User: The target is a bacterial trigger factor C-terminal domain-containing protein.

Target sequence: MLQEIVIKANAEESIKPLVEAAIRNQLKTLQHGITRTKERIAEFEKRAGVSSQEFVESLKAGTIEETLETIDWNMELAALKLLEGQYHSLSEARID

Starting nanobody, numbered sequentially: EVQLVESGGGLVQAGGSLRLSCVASGITVSKSILAWYRQPPGNERDWVATIRPAGTSYADSVKGRFTVSRDNAKNTLYLQMNSLEPEDTATYYCWDFGRQIWGQGTLVTVSS

In silico complex, binder last:
């Protein structure tokens, strides 16, 4: 779905390069969050000896009990999905 | 009360076999990610094997020699250890991923 935003400012200097820099900085922040979240997920996978794919399938099927540790793992997976979606959406932005 | 209690350790000659048990209370073995770890004297705990509803996994050093299994009716986890080597000497622990708890351990000594 295409979205358009218009930013207007009364300024002597062009704001386009400032907006472009802000977007680049936010993309860097999102990337750092994605990297850190992936590291936390890898730690869960290593401790459990189970891939996140198998883990999620087992949770949905009810074959693994919910505990504080399994809830925390699932929350990190949800966070990763959110961050990746935000990164993708912002990275498609074009400034004209 | 939630606990894990290991048993079945002892002295065995190289090439021998031993079966360890881990009886669980307050944990449903059939719905849990459970593992065996071992701690050789003076060393850190090393992962040995994991069992979960979808299957099992083993450390390379024990593949083909050790088998993890469970008896859901007895709520018990097992480790069958065959072709034992002196390097297998360690205190063996069972562990529950979901609650991050350990059993007390059972000592296995393999003599040459």
């Amino acid at each position: 779905m295409l979205q358009e935003i218009v930013i207007k400012a009364n300024a002597e200097e062009s704001i386009k390069p400032l907006v472009e820099a802000a977007i680049r900085n936010q993309l860097k922040t999102l990337q750092h969050g994605i990297t850190r979240t992936k590291e936390r997920i890898a730690e869960f996978e290593k401790r459990a000896g189970v891939s996140s794919q198998e883990f999620v399938e087992s949770l949905k099927a009810g074959t693994i009990e919910e505990t504080l540790e399994t809830i925390d793992w699932n929350m990190e997976l949800a966070a990763l999905k959110l961050l990746e979606g935000q990164y993708h959406s912002l990275s498609e932005a074009r400034i004209d | 009360e939630v606990q894990l209690v290991e048993s079945g350790g002892g002295l065995v000659q190289a090439g021998g076999s031993l079966r360890l048990s881990c009886v669980a209370s307050g944990i449903t073995v059939s719905k849990s990610i459970l593992a065996w770890y071992r701690q050789p004297p003076g060393n850190e705990r090393d992962w040995v094997a994991t069992i979960r509803p979808a299957g099992t996994s083993y450390a390379d050093s024990v593949k083909g020699r050790f088998t993890v299994s469970r008896d859901n009716a007895k709520n018990t986890l097992y480790l069958q250890m065959n072709s034992l080597e002196p390097e297998d000497t360690a205190t063996y622990y069972c562990w529950d991923f979901g609650r991050q708890i350990w059993g007390q351990g059972t000592l296995v000594t393999v003599s040459s």

Expert: All structures and changes in binding described here are computed predictions, not measurements.

User: What does K31R do in the nanobody's CDR1?

Expert: Predicted affinity decreases. Lys31 lies against Thr63, Ile64 and Glu65 in a target loop. Arginine keeps the packing and backbone hydrogen bond with Glu65 and adds a bond to the target's Gly62 backbone, but leaves Thr63 and Ile64. The lost packing may outweigh the new bond.

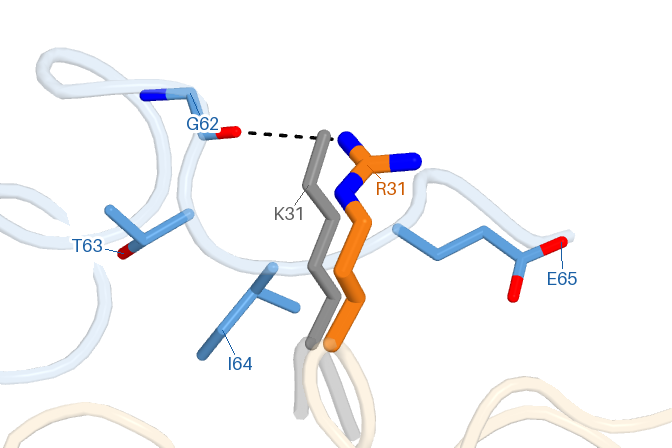
K31R beside target Gly62, Thr63, Ile64 and Glu65, with the old side chain gray, the new one orange and the target's residues blue. These views use one predicted model apiece and draw its polar contacts as dashes; only those that persist from model to model count as bonds in the text.

User: And F97L, in CDR3?

Expert: This mutant is far inferior by the score, with no reliable placement on the target. Phe97 nestles among the target's helical residues Phe44, Arg47, Ala48, Glu69, Thr70 and Trp73. Leucine, smaller and lacking a flat ring, probably fills that space poorly.

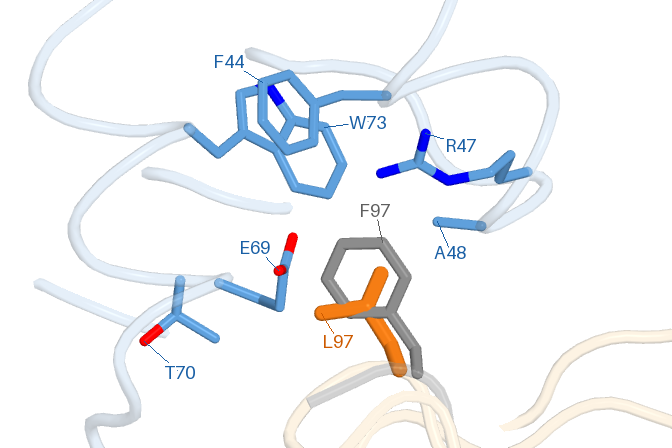
F97L among target Phe44, Arg47, Ala48, Glu69, Thr70 and Trp73.

User: What about Q100Y, also in CDR3?

Expert: Predicted affinity decreases sharply. Gln100 rests against the target's Glu69, and with tyrosine the complex becomes uncertain. A rigid aromatic ring may fit badly there.

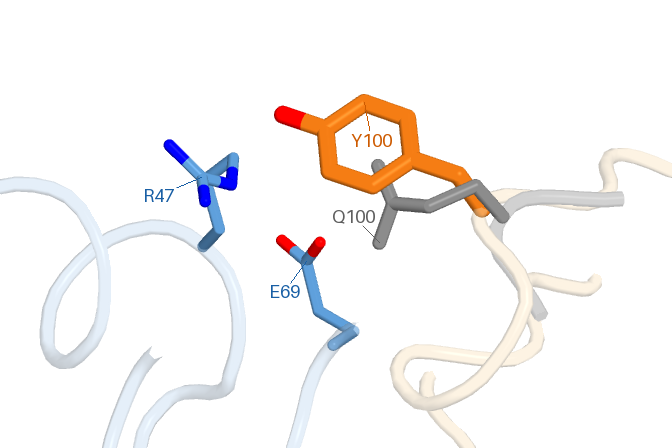
Q100Y near target Arg47 and Glu69.

User: Suppose S32T in CDR1 comes with S57A in CDR2.

Expert: The pair is much inferior by the score, and its pose is unresolved. Ser32 only grazes the target's Glu65, and Ser57 its Gly49, so these light contacts don't explain the drop.

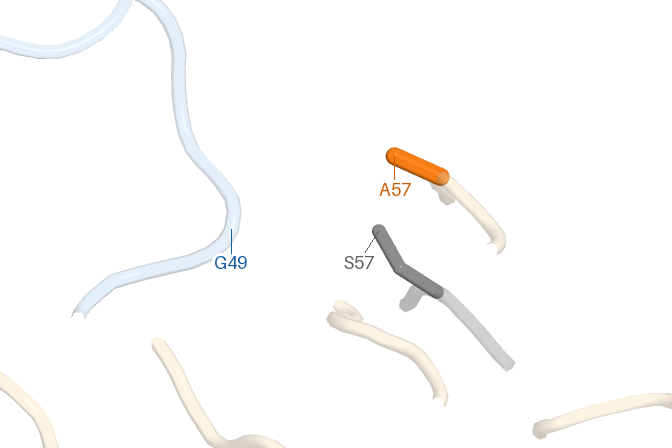
S57A beside target Gly49.

User: How does T28N in CDR1 fare with Q100Y?

Expert: There is a large decrease in predicted affinity, without a dependable pose. Thr28 merely brushes the target's Glu65. Replacing Gln100 with tyrosine is already costly alone, and Asn28 does not rescue it.

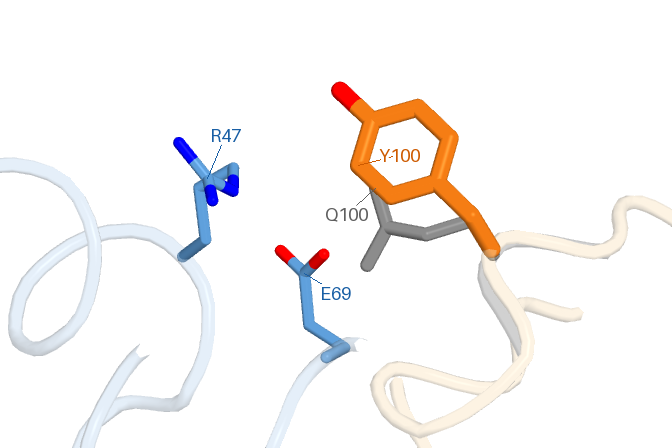
Q100Y with target Arg47 and Glu69.

User: And T28H with K31L?

Expert: By the score this mutant is far inferior, and it cannot be placed with confidence. Leucine removes Lys31's positive charge near the target's acidic Glu65, which could matter, but its effect cannot be separated from that of His28.

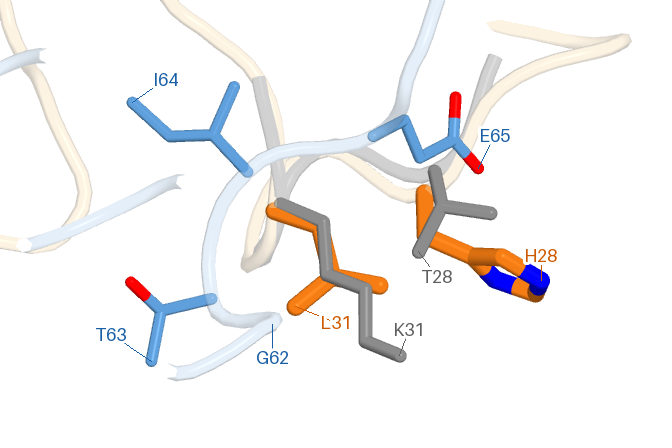
K31L and T28H laid onto the incumbent's pose, with target Gly62, Thr63, Ile64 and Glu65.

User: What happens with P53Y in CDR2?

Expert: Predicted affinity decreases, and the binding mode becomes unclear. Pro53 sits against the target's Thr63 and Ile64. Tyrosine may be too bulky for a spot that suits proline's compact, nonpolar ring.

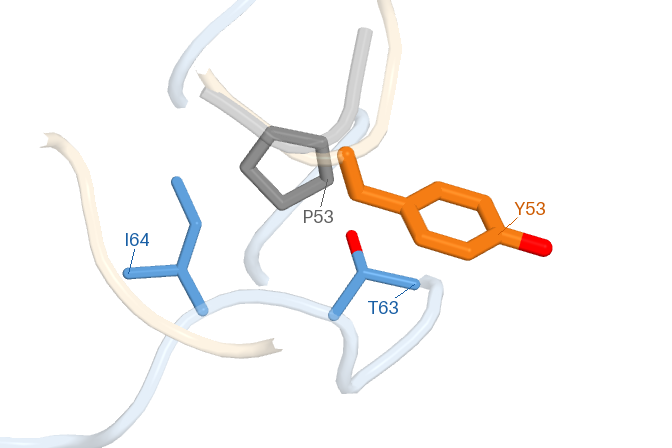
P53Y beside target Thr63 and Ile64.

User: How about A54V in CDR2 plus Q100R?

Expert: Predicted affinity decreases steeply. The nanobody's Ala54 touches the target's Glu54, and Gln100 its Glu69. Arginine might seem a natural partner for that glutamate, but no credible pose emerges, and either mutation could be responsible.

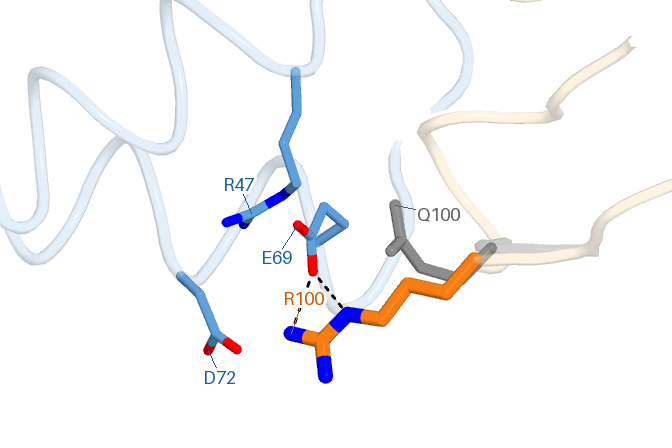
Q100R near target Arg47, Glu69 and Asp72.

User: What of W95Y and R99T, both in CDR3?

Expert: Together they are far inferior by the score, leaving the docking uncertain. Trp95 lies against the target's Arg47, and Arg99 forms a salt bridge with its Glu65. Tyrosine offers a smaller ring and threonine has no charge, so both contacts may suffer.

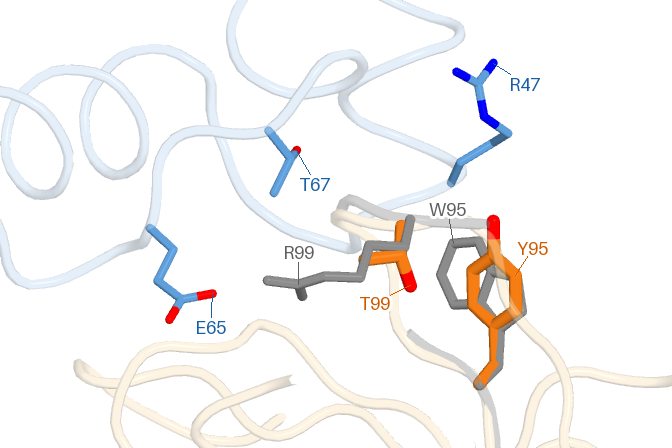
W95Y and R99T laid onto the incumbent's pose, with target Arg47, Glu65 and Thr67.

User: And P53E with R99Y?

Expert: A large decrease in predicted affinity follows, with no trustworthy pose. Glu53 would put a charge against the target's nonpolar Ile64, while Tyr99 cannot form the salt bridge to its Glu65. Either is a plausible cause.

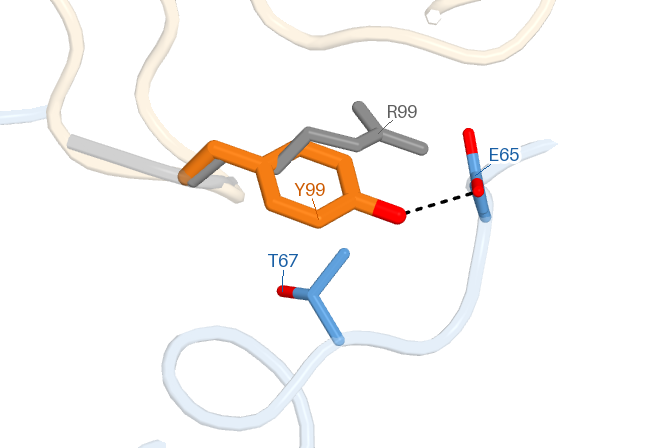
R99Y near target Glu65 and Thr67.

User: What does K31Y do alongside G98N in CDR3?

Expert: The mutant is greatly inferior by the score, and its placement is unsettled. Gly98 hydrogen-bonds through its backbone to the target's Thr67, a close approach that a side chain might obstruct. Tyr31 also removes a positive charge near the target's Glu65, so the cause is ambiguous.

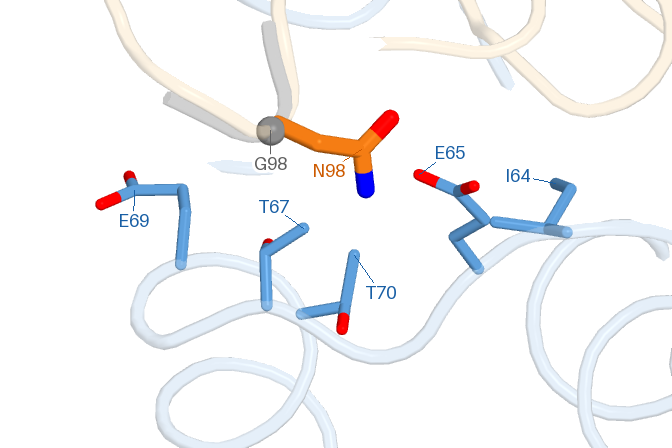
G98N laid onto the incumbent's pose, with target Ile64, Glu65, Thr67, Glu69 and Thr70.

User: Now K31R with T50S in CDR2?

Expert: Predicted affinity increases, and this mutant becomes the incumbent. Arg31 makes the same contacts as it does alone. Thr50 scarcely reaches the target's Ala48, whereas Ser50 hydrogen-bonds to that residue's backbone.

The nanobody's Ser57 and framework Tyr37 also gain bonds to the target backbone, at Gly49 and Arg47 respectively. Framework Trp47 settles against Gly49, though Phe97 loses touch with Arg47. Since K31R alone is inferior, T50S makes the difference in this pairing, perhaps because dropping a methyl group lets the surfaces close up.

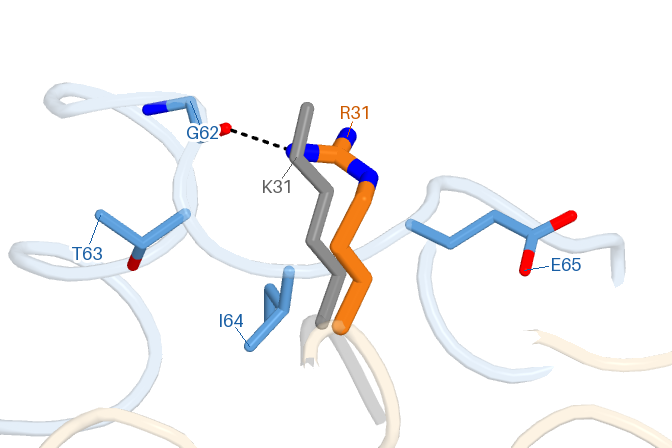
K31R with target Gly62, Thr63, Ile64 and Glu65.

User: On that incumbent, what does R52L do in CDR2?

Expert: It is superior by the score and is carried forward. Arg52 touches the target's Val50 and forms a salt bridge with its Glu54. Leucine gives up the bridge but packs against both residues. The nanobody's Ile33, Ser50 and Pro53 gain packing with the target's Phe55, Gly49 and Ser58, respectively. A snugger nonpolar fit seems to be worth more here than the charge pair.

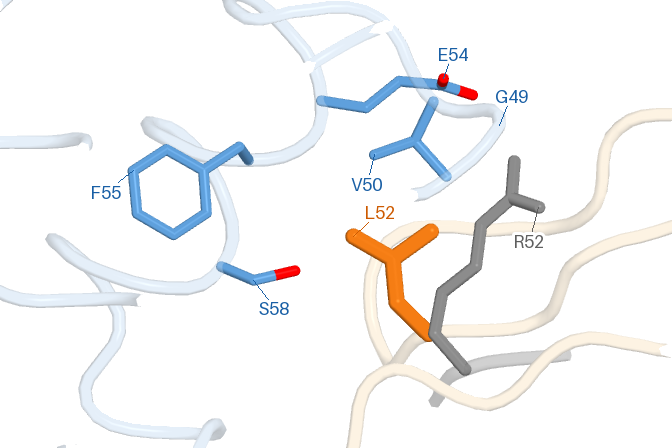
R52L among target Gly49, Val50, Glu54, Phe55 and Ser58.

User: And A35P in CDR1 with P53I?

Expert: Predicted affinity is essentially unchanged, so the incumbent stays. Pro35 presses against the target's Ala48, which Ala35 only skims. Ile53 keeps proline's contacts with the target's Ser58 and Thr63 but loses Ile64. Elsewhere, gains such as Phe97 returning to the target's Arg47 appear to balance losses such as Gln100 leaving its Glu69.

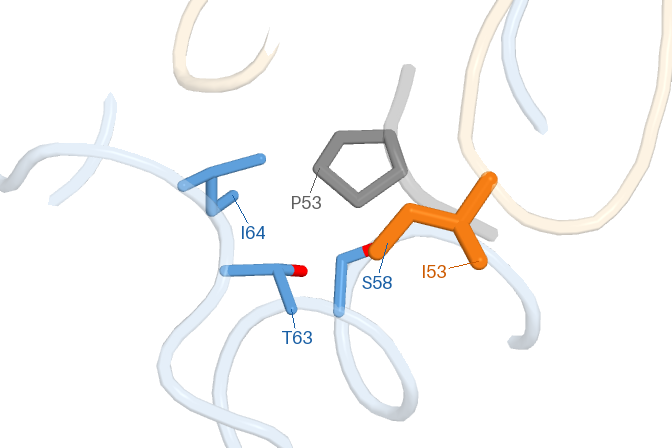
P53I beside target Ser58, Thr63 and Ile64.

User: What about F97W?

Expert: Predicted affinity decreases heavily. Tryptophan touches all of Phe97's target neighbors and adds Arg47, while the nanobody's Pro53 parts from the target's Ser58. These contacts hardly explain so large a loss. With leucine also inferior, the pocket seems matched to phenylalanine's size and shape.

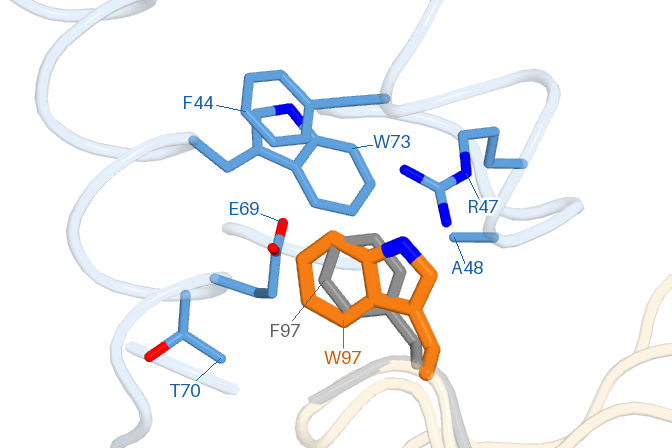
F97W among target Phe44, Arg47, Ala48, Glu69, Thr70 and Trp73.

User: And L52W together with Q100I?

Expert: The pair is superior by the score and replaces the incumbent. Trp52 packs against the target's Val50 and Glu54 as leucine does, and Ile100 takes over glutamine's contact with its Glu69. The nanobody's Pro53 loses the target's Ser58, and Ala54 loses both its packing with Glu54 and a backbone hydrogen bond to Ser58. More nonpolar surface at the mutated positions may compensate, but the contacts don't show why, and neither mutation can be credited alone.

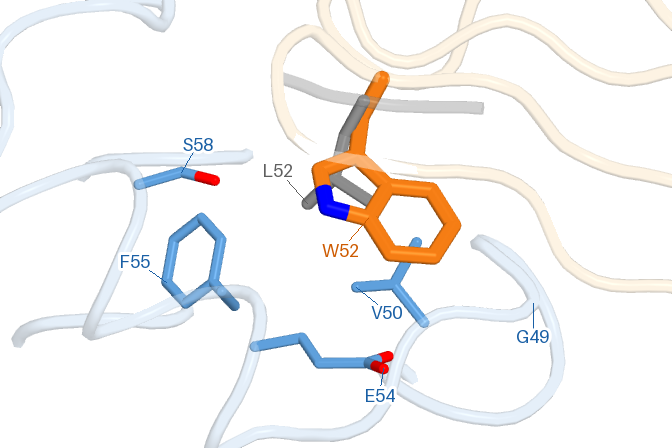
L52W among target Gly49, Val50, Glu54, Phe55 and Ser58.

User: Which design is best overall, and what does this target want?

Expert: The best carries K31R, T50S, L52W and Q100I, with position 52 having passed from arginine through leucine. Its predicted affinity is far above the starting nanobody's, and its interface is modelled with confidence.

Final sequence: EVQLVESGGGLVQAGGSLRLSCVASGITVSRSILAWYRQPPGNERDWVASIWPAGTSYADSVKGRFTVSRDNAKNTLYLQMNSLEPEDTATYYCWDFGRIIWGQGTLVTVSS

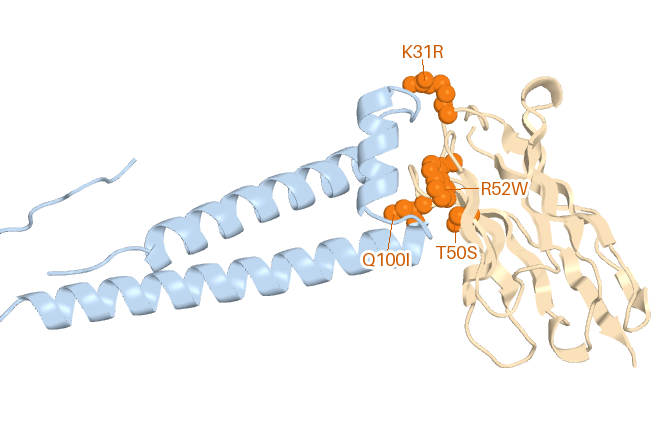
The whole final complex, with the target pale blue, the nanobody pale orange and side chains that differ from the start as orange spheres.

In CDR3, the predictions favor phenylalanine at 97, in the pocket lined by the target's Phe44, Ala48, Glu69, Thr70 and Trp73. They also support keeping Trp95 against the target's Arg47, Gly98 by its Thr67 and Arg99 paired with its Glu65, although these positions change only in double mutants.

In CDR2, they favor a small serine at 50, which joins the nanobody's Tyr37 and Ser57 in bonding to the target backbone from Arg47 to Gly49. Position 52 does well with a sizeable hydrophobic side chain over the target's Val50 and Glu54, and position 53 with compact, nonpolar proline. Ile33 adds packing against the target's Phe55 and Ile64. Arg31 and Ile100 belong to the best design, but neither shows a benefit by itself.

The predictions argue against leucine or tryptophan at 97, tyrosine at 53 or 100, and arginine at 31 without Ser50. On this partly acidic surface, they favor a close fit over simply matching each glutamate with a positive charge.